Fitting a two-helix minibinder to a helicase surface

How can a small helical protein hold on to a surface that mixes oily side chains, charged groups and exposed backbone? It has to replace the water there with something that fits in both shape and chemistry. The target is a superfamily II DNA or RNA helicase from Prolixibacteraceae, possibly just one domain of it.

Target: MKDDNGWEIVSTYSTKEAVDDGFLVKVDSKASEEAGIKFPVYLTRAAWDKYVEVPKGMEQLQNVSGRLWDVLYMFAFHARNVSSNFLQYDFISYLPDEGNWEPNEKLETPENRLNRLVTLKAVIQAQDFDDPSPAIFIMKPNED

Starting binder, 64 residues: SREAELREEIPKLFREHWSVRIELREVKARGDSEEDRARIAALEEELSALMSEIMSLIQELFAQ

Co-folded model of the target and the binder:
Amino acid sequence: MKDDNGWEIVSTYSTKEAVDDGFLVKVDSKASEEAGIKFPVYLTRAAWDKYVEVPKGMEQLQNVSGRLWDVLYMFAFHARNVSSNFLQYDFISYLPDEGNWEPNEKLETPENRLNRLVTLKAVIQAQDFDDPSPAIFIMKPNED
Amino acid sequence: SREAELREEIPKLFREHWSVRIELREVKARGDSEEDRARIAALEEELSALMSEIMSLIQELFAQ
């Protein structure tokens, strides 16, 4: 996350520390490679918990790998047109209709209240303070 | 291979971008003289150019 003065707060708290502390989830390379993504991918814990972890009560209909695929595939699809290191994209997430709507979510169609059109933010940047190779960070649009 | 070349070159550009960002931070902290404002503008232009090049190479890598 960057503050208004142009200095990245991320540069004082490493990606490795964020993963170790549970604020980031590193995507298994097999999953990202299957989606056509050639760099390491990280999701924020908030994005992972809501859109990748299977919601309570849906374990027989959903699995983590399918939900993760939806997040990664739609990133890769939209990334073909990236002109900056930042993009927002939409994907459809199946979520229980229990009043837990967030600002980045809307009905995909009025007939199916369980399918939400979800907007995510992705940032392409150096993987870590001491690792200049590229990585992809996927989060909710209002996250740091 | 071209993919290997891209994977080697992209990190070099990120390192260069990082170095320019550090200098930009230092100039901004120093003050707002006419000379400082001119240097800030030049560094911001350099950052934009580096990022454009980085993204061009990343897009090429995705096409591999």

All structures and binding outcomes here are computed, and only experiments could confirm them. Every swap is in the binder, and each variant is built on and compared with the reference, the best design so far. The first reference is the starting binder, which the model cannot place on the target with confidence.

What happens when arginine 25 to glycine, in helix 1, is combined with isoleucine 58 to phenylalanine, in helix 2? Result: The variant is less likely to bind, by the model, and is dropped. Neither design has a reliable placement, so contacts offer no explanation. Glycine tends to loosen helices, but the two swaps cannot be judged separately.

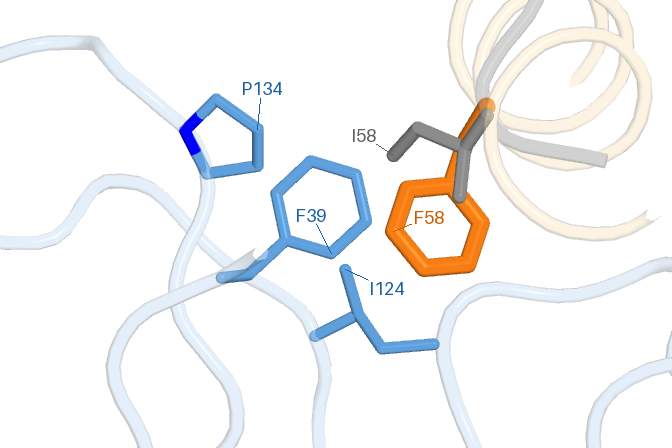
Isoleucine 58 to phenylalanine near target Phe39, Ile124 and Pro134, with the old side chain gray, the new one orange and target residues blue, as in all close-ups. Throughout, dashed lines are the polar contacts of just the one model drawn; the text follows the consensus of the predictions, so the two can differ.

What does tryptophan 18 to leucine do in helix 1? Result: The model finds binding more likely, and this variant becomes the reference. The binder now settles into a defined position, with Leu18 grazing target Phe129. A smaller side chain that is still oily may fit where the broad tryptophan ring could not.

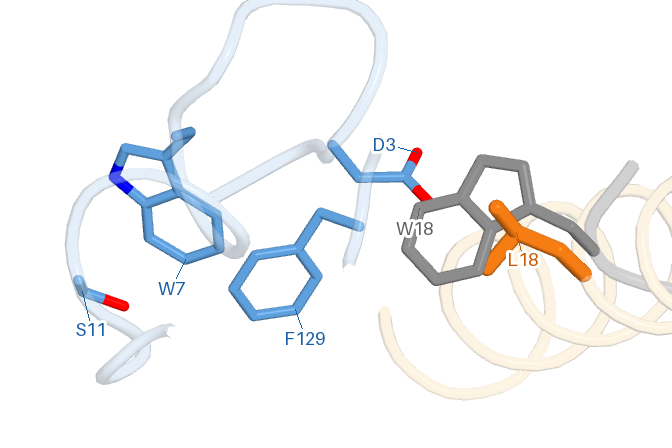
Tryptophan 18 to leucine, with target Asp3, Trp7, Ser11 and Phe129.

At the same position, how does leucine 18 to glutamate fare? Result: Predicted binding becomes less likely, so leucine stays. The light touch on target Phe129 gives way to an uncertain placement of the whole binder. A carboxylate is costly to strip of water and is probably a poor neighbour for that ring.

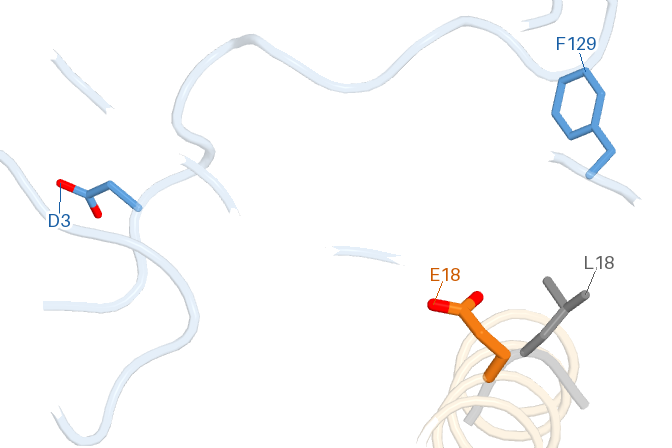
Leucine 18 to glutamate, with target Asp3 and Phe129.

What follows from methionine 55 to proline in helix 2? Result: By the model, this variant is less likely to bind, and it is set aside. Met55 lies against the target loop of Ser83, Ser84 and Asn85; with proline, no dependable arrangement emerges. Proline lacks both methionine's reach and a backbone NH, so it may spoil the contact and the helix together.

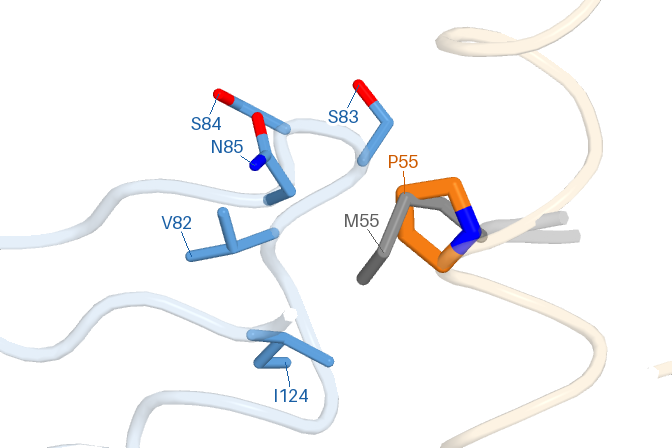
Methionine 55 to proline, overlaid on the reference's pose beside target Val82 to Asn85 and Ile124.

How does the binder respond to phenylalanine 14 to arginine in helix 1? Result: It is far less likely to bind in the model, and Phe14 is retained. The ring rests on target Gln125, Ala126, Pro132 and Pro134, whereas the arginine variant cannot be placed reliably. This largely nonpolar patch seems to suit a flat ring and offers no acidic side chain to pair with arginine.

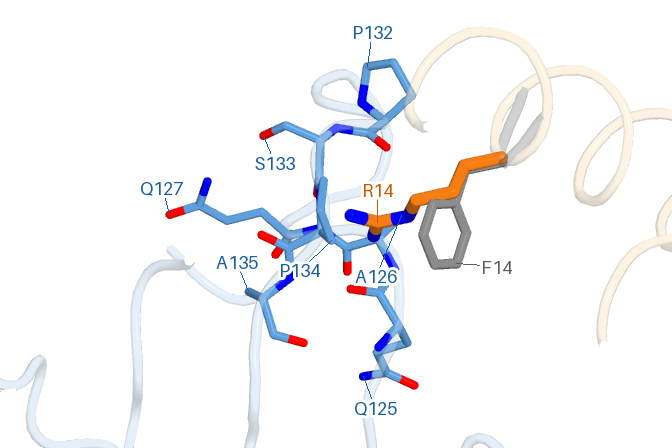
Phenylalanine 14 to arginine, overlaid on the reference's pose near target Gln125, Ala126, Pro132 and Pro134.

What comes of arginine 7 to tyrosine in helix 1 together with phenylalanine 62 to tryptophan in helix 2? Result: The model rates binding far more likely, and both swaps enter the reference. Arg7 had hydrogen-bonded to the backbone of target Lys38, while Tyr7 only brushes Lys38 and Phe39. Phe62 lay against those same residues, and Trp62 reaches target Phe75. Binder Gln59 also gains a hydrogen bond to the backbone of target Ala79. The larger ring may seat helix 2 better, though this variant cannot divide the credit between the swaps.

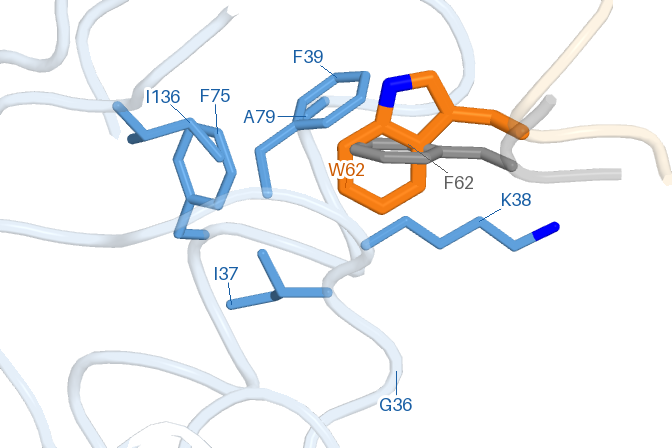
Phenylalanine 62 to tryptophan, with target Lys38, Phe39, Phe75, Ala79 and Ile136.

What is the effect of isoleucine 58 to threonine in helix 2? Result: Computed binding is far less likely, and the swap is rejected. Ile58 presses against target Phe39, and with threonine the binder's position becomes uncertain. Both side chains branch near the backbone, but threonine is shorter and carries a hydroxyl, which probably makes it poorer cover for an aromatic ring.

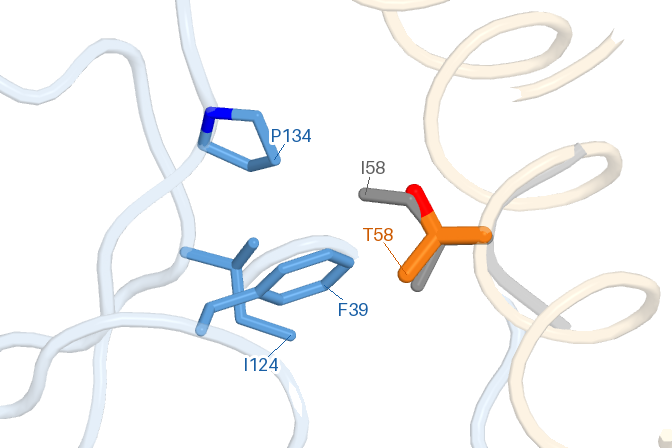
Isoleucine 58 to threonine, overlaid on the reference's pose near target Phe39, Ile124 and Pro134.

Near the start of helix 1, what does glutamate 3 to methionine do? Result: This variant is less likely to bind, by the model, so Glu3 remains. Glutamate forms a salt bridge with target Lys38, while neutral methionine finds no lasting partner. Binder Trp62 picks up a contact with target Ile124, but that apparently does not repay the lost charge pair.

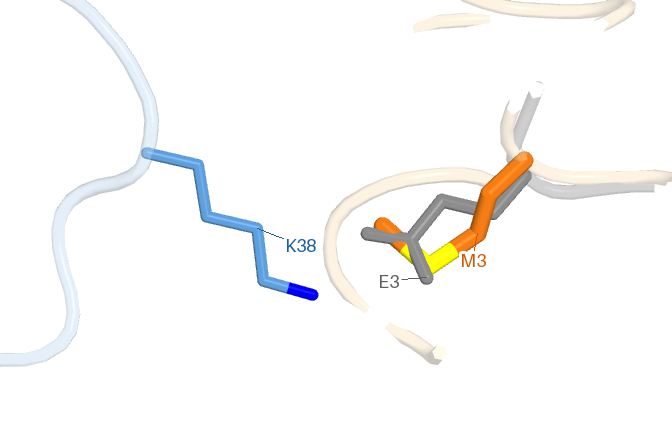
Glutamate 3 to methionine, with target Lys38.

Further along helix 1, how does isoleucine 22 to arginine compare? Result: Binding is predicted to be more likely, making this the new reference. Neither side chain holds a steady contact with the target. Elsewhere, binder Leu18 gains packing against target Ala126 and Pro132, and binder Trp62 against target Ile124. The benefit looks indirect, perhaps a small shift in how the helices sit.

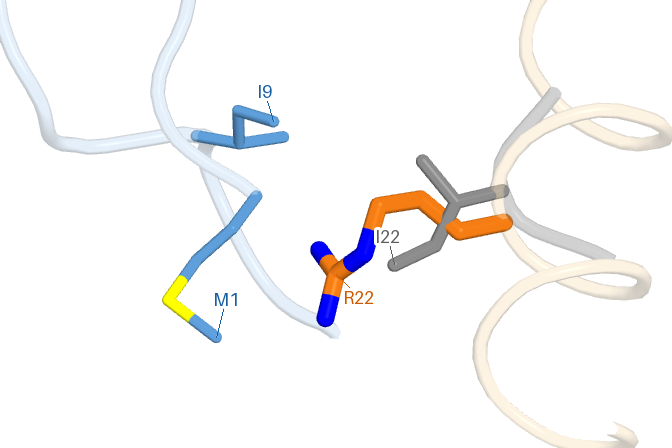
Isoleucine 22 to arginine, with target Met1 and Ile9.

With Arg22 in place, what does isoleucine 58 to threonine do? Result: Again the model makes binding far less likely, and Ile58 is kept. The contact with target Phe39 disappears along with any trustworthy placement. Seeing this in two backgrounds supports the inference that Phe39 prefers a hydrocarbon neighbour of isoleucine's size.

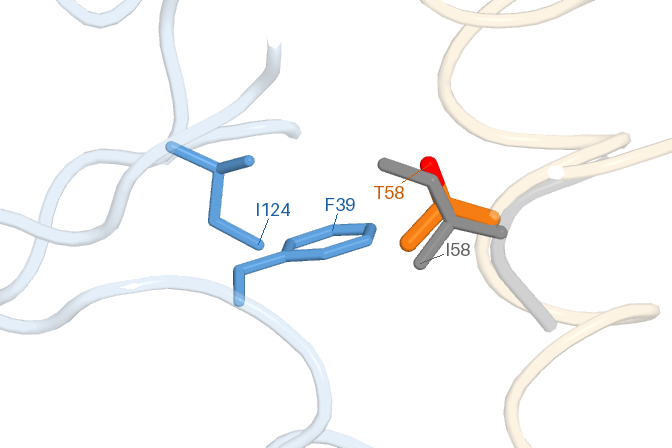
Isoleucine 58 to threonine, with target Phe39 and Ile124.

What about valine 20 to alanine in helix 1? Result: The variant is about as likely to bind as the reference, by the model, and is not adopted. Neither residue keeps contact with the target, so trimming this side chain plausibly leaves the interface undisturbed.

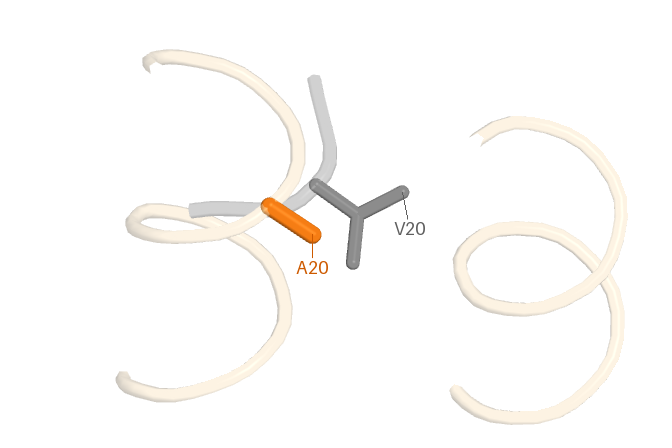
Valine 20 to alanine, with no target residue near enough to draw.

How does arginine 15 to isoleucine play out in helix 1? Result: The modelled chance of binding falls steeply, and Arg15 stays. Both side chains lie against target Pro132, but binder Leu18 loses its contacts with target Ala126 and Pro132. The branched isoleucine may shift the helix in a way that the long, flexible arginine does not. An oilier residue is not automatically a better partner for proline.

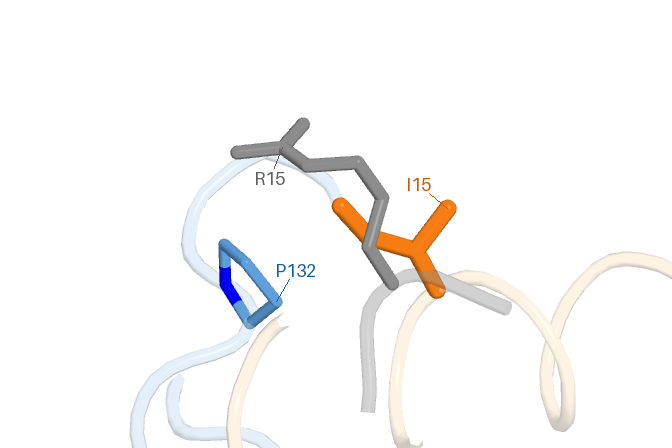
Arginine 15 to isoleucine, with target Pro132.

Back in helix 2, what follows from methionine 55 to leucine? Result: The model judges this variant far less likely to bind, and methionine is retained. Met55 now spans target Ser83, Ser84, Asn85 and Ile124. Leucine keeps only Ser84 and Asn85, and binder Trp62 also loses Ile124. Since leucine suits helices well, the likely problem is reach and shape, which proline could not supply either.

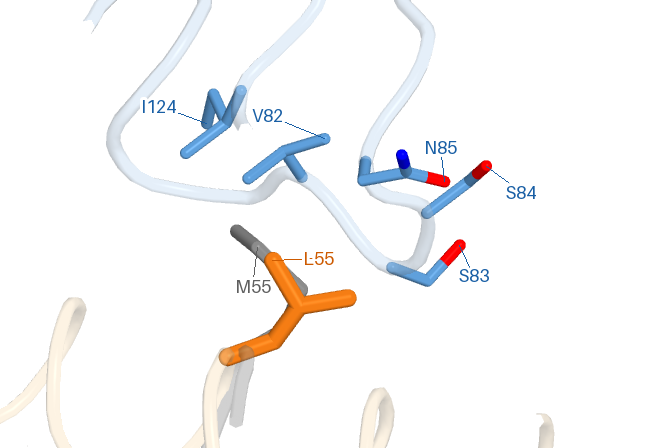
Methionine 55 to leucine, with target Val82 to Asn85 and Ile124.

What does tryptophan 62 to isoleucine do near the end of helix 2? Result: Binding becomes far less likely in the prediction, so Trp62 stays. In this reference its ring contacts target Lys38, Phe39, Phe75, Ala79 and Ile124, while isoleucine merely skims Lys38. Oiliness alone seems insufficient here, because covering this area takes a broad side chain.

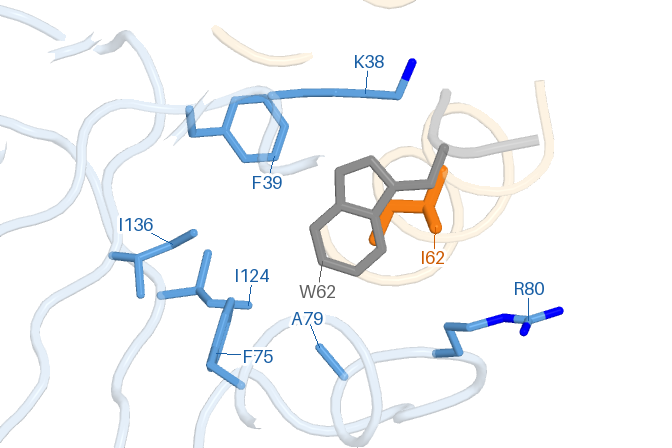
Tryptophan 62 to isoleucine, with target Lys38, Phe39, Phe75, Ala79 and Ile124.

What if serine 56 to alanine accompanies isoleucine 58 to threonine, both in helix 2? Result: The variant is less likely to bind, by the model, and neither swap is kept. Position 56 has no steady target contact either way, and this time Thr58 stays against target Phe39. The setback is milder than with threonine alone. Alanine may help by steadying the helix, but it is not tested by itself.

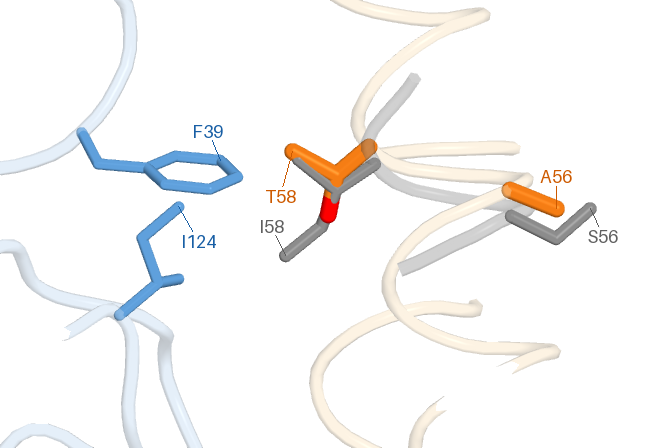
Isoleucine 58 to threonine and serine 56 to alanine, with target Phe39 and Ile124.

And if glutamate 16 to arginine, in helix 1, accompanies isoleucine 58 to threonine? Result: Predicted binding is far less likely, and the pair is discarded. Glu16 has no steady target partner and Ile58 rests on target Phe39, while the variant has no reliable placement. Threonine alone already causes a large setback, so little can be inferred about the charge reversal.

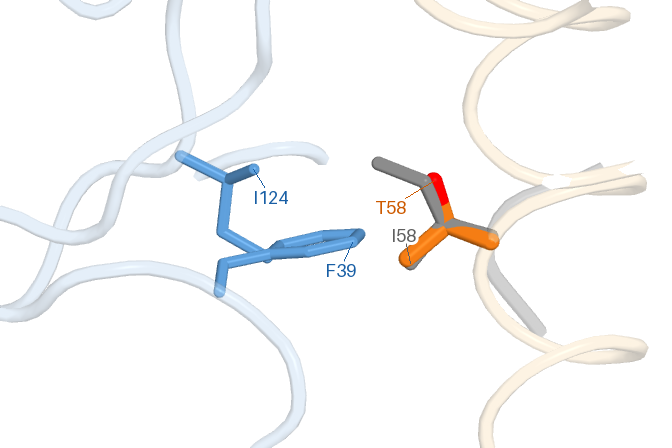
Isoleucine 58 to threonine in the variant carrying Arg16, with target Phe39 and Ile124.

What comes of glutamine 59 to tryptophan in helix 2? Result: By the model, the binder is far less likely to bind, and Gln59 is kept. Glutamine hydrogen-bonds to the backbone of target Ala79 and Val82 and lies against Arg80. With tryptophan, the binder's position is no longer well defined. The bulky ring probably cannot reproduce the bonding geometry of a slim amide.

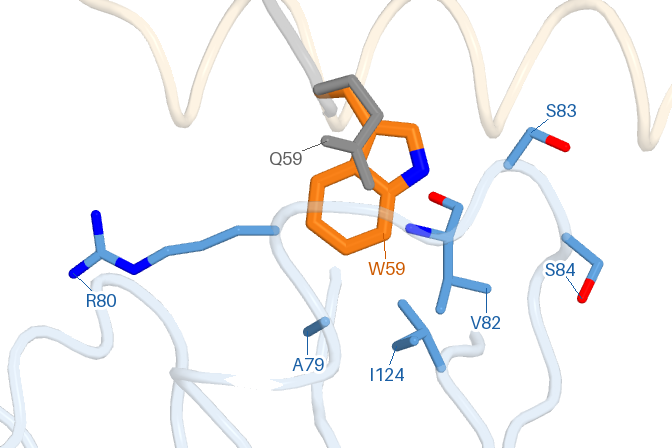
Glutamine 59 to tryptophan, with target Ala79, Arg80, Val82, Ser83, Ser84 and Ile124.

The best design overall carries arginine 7 to tyrosine, tryptophan 18 to leucine, isoleucine 22 to arginine and phenylalanine 62 to tryptophan. The model places it confidently and finds it far more likely to bind than the starting binder.

Final binder: SREAELYEEIPKLFREHLSVRRELREVKARGDSEEDRARIAALEEELSALMSEIMSLIQELWAQ

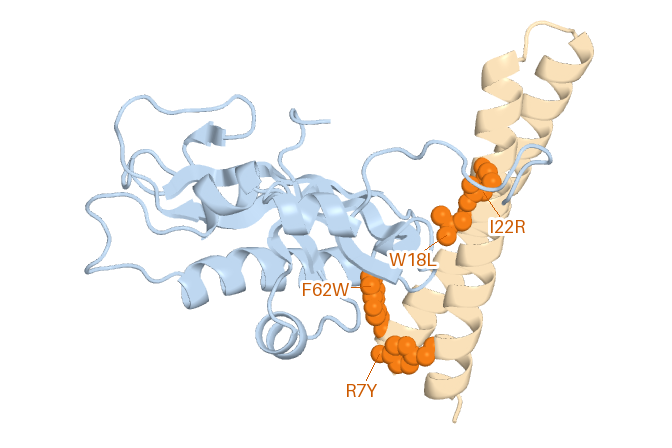
The whole final complex, with the target pale blue, the binder pale orange and side chains that differ from the start as orange spheres.

For this target, the predictions favor nonpolar packing from both helices, supported by well-placed polar groups. On helix 1, they favor an aromatic ring at 14 and a medium-sized oily residue at 18, against the patch around target Ala126 and Pro132. Arginine is preferred to isoleucine at 15 and 22, and an acid at 3 pairs with target Lys38. Binder Ile10 and Pro11 add packing on the target's Pro132 to Pro134 loop, though neither was varied.

On helix 2, the predictions favor a long, flexible methionine at 55, isoleucine at 58 against target Phe39, a hydrogen-bonding amide at 59, and a broad tryptophan at 62 reaching target Phe75. Binder Met51 and Leu61, also unvaried, contact target Asn85 and the Lys38 and Phe39 pair, respectively. The changes to avoid, by the model, are charge at 14 or 18, proline or leucine at 55, threonine at 58, a bulky ring at 18 or 59, and a small side chain at 62.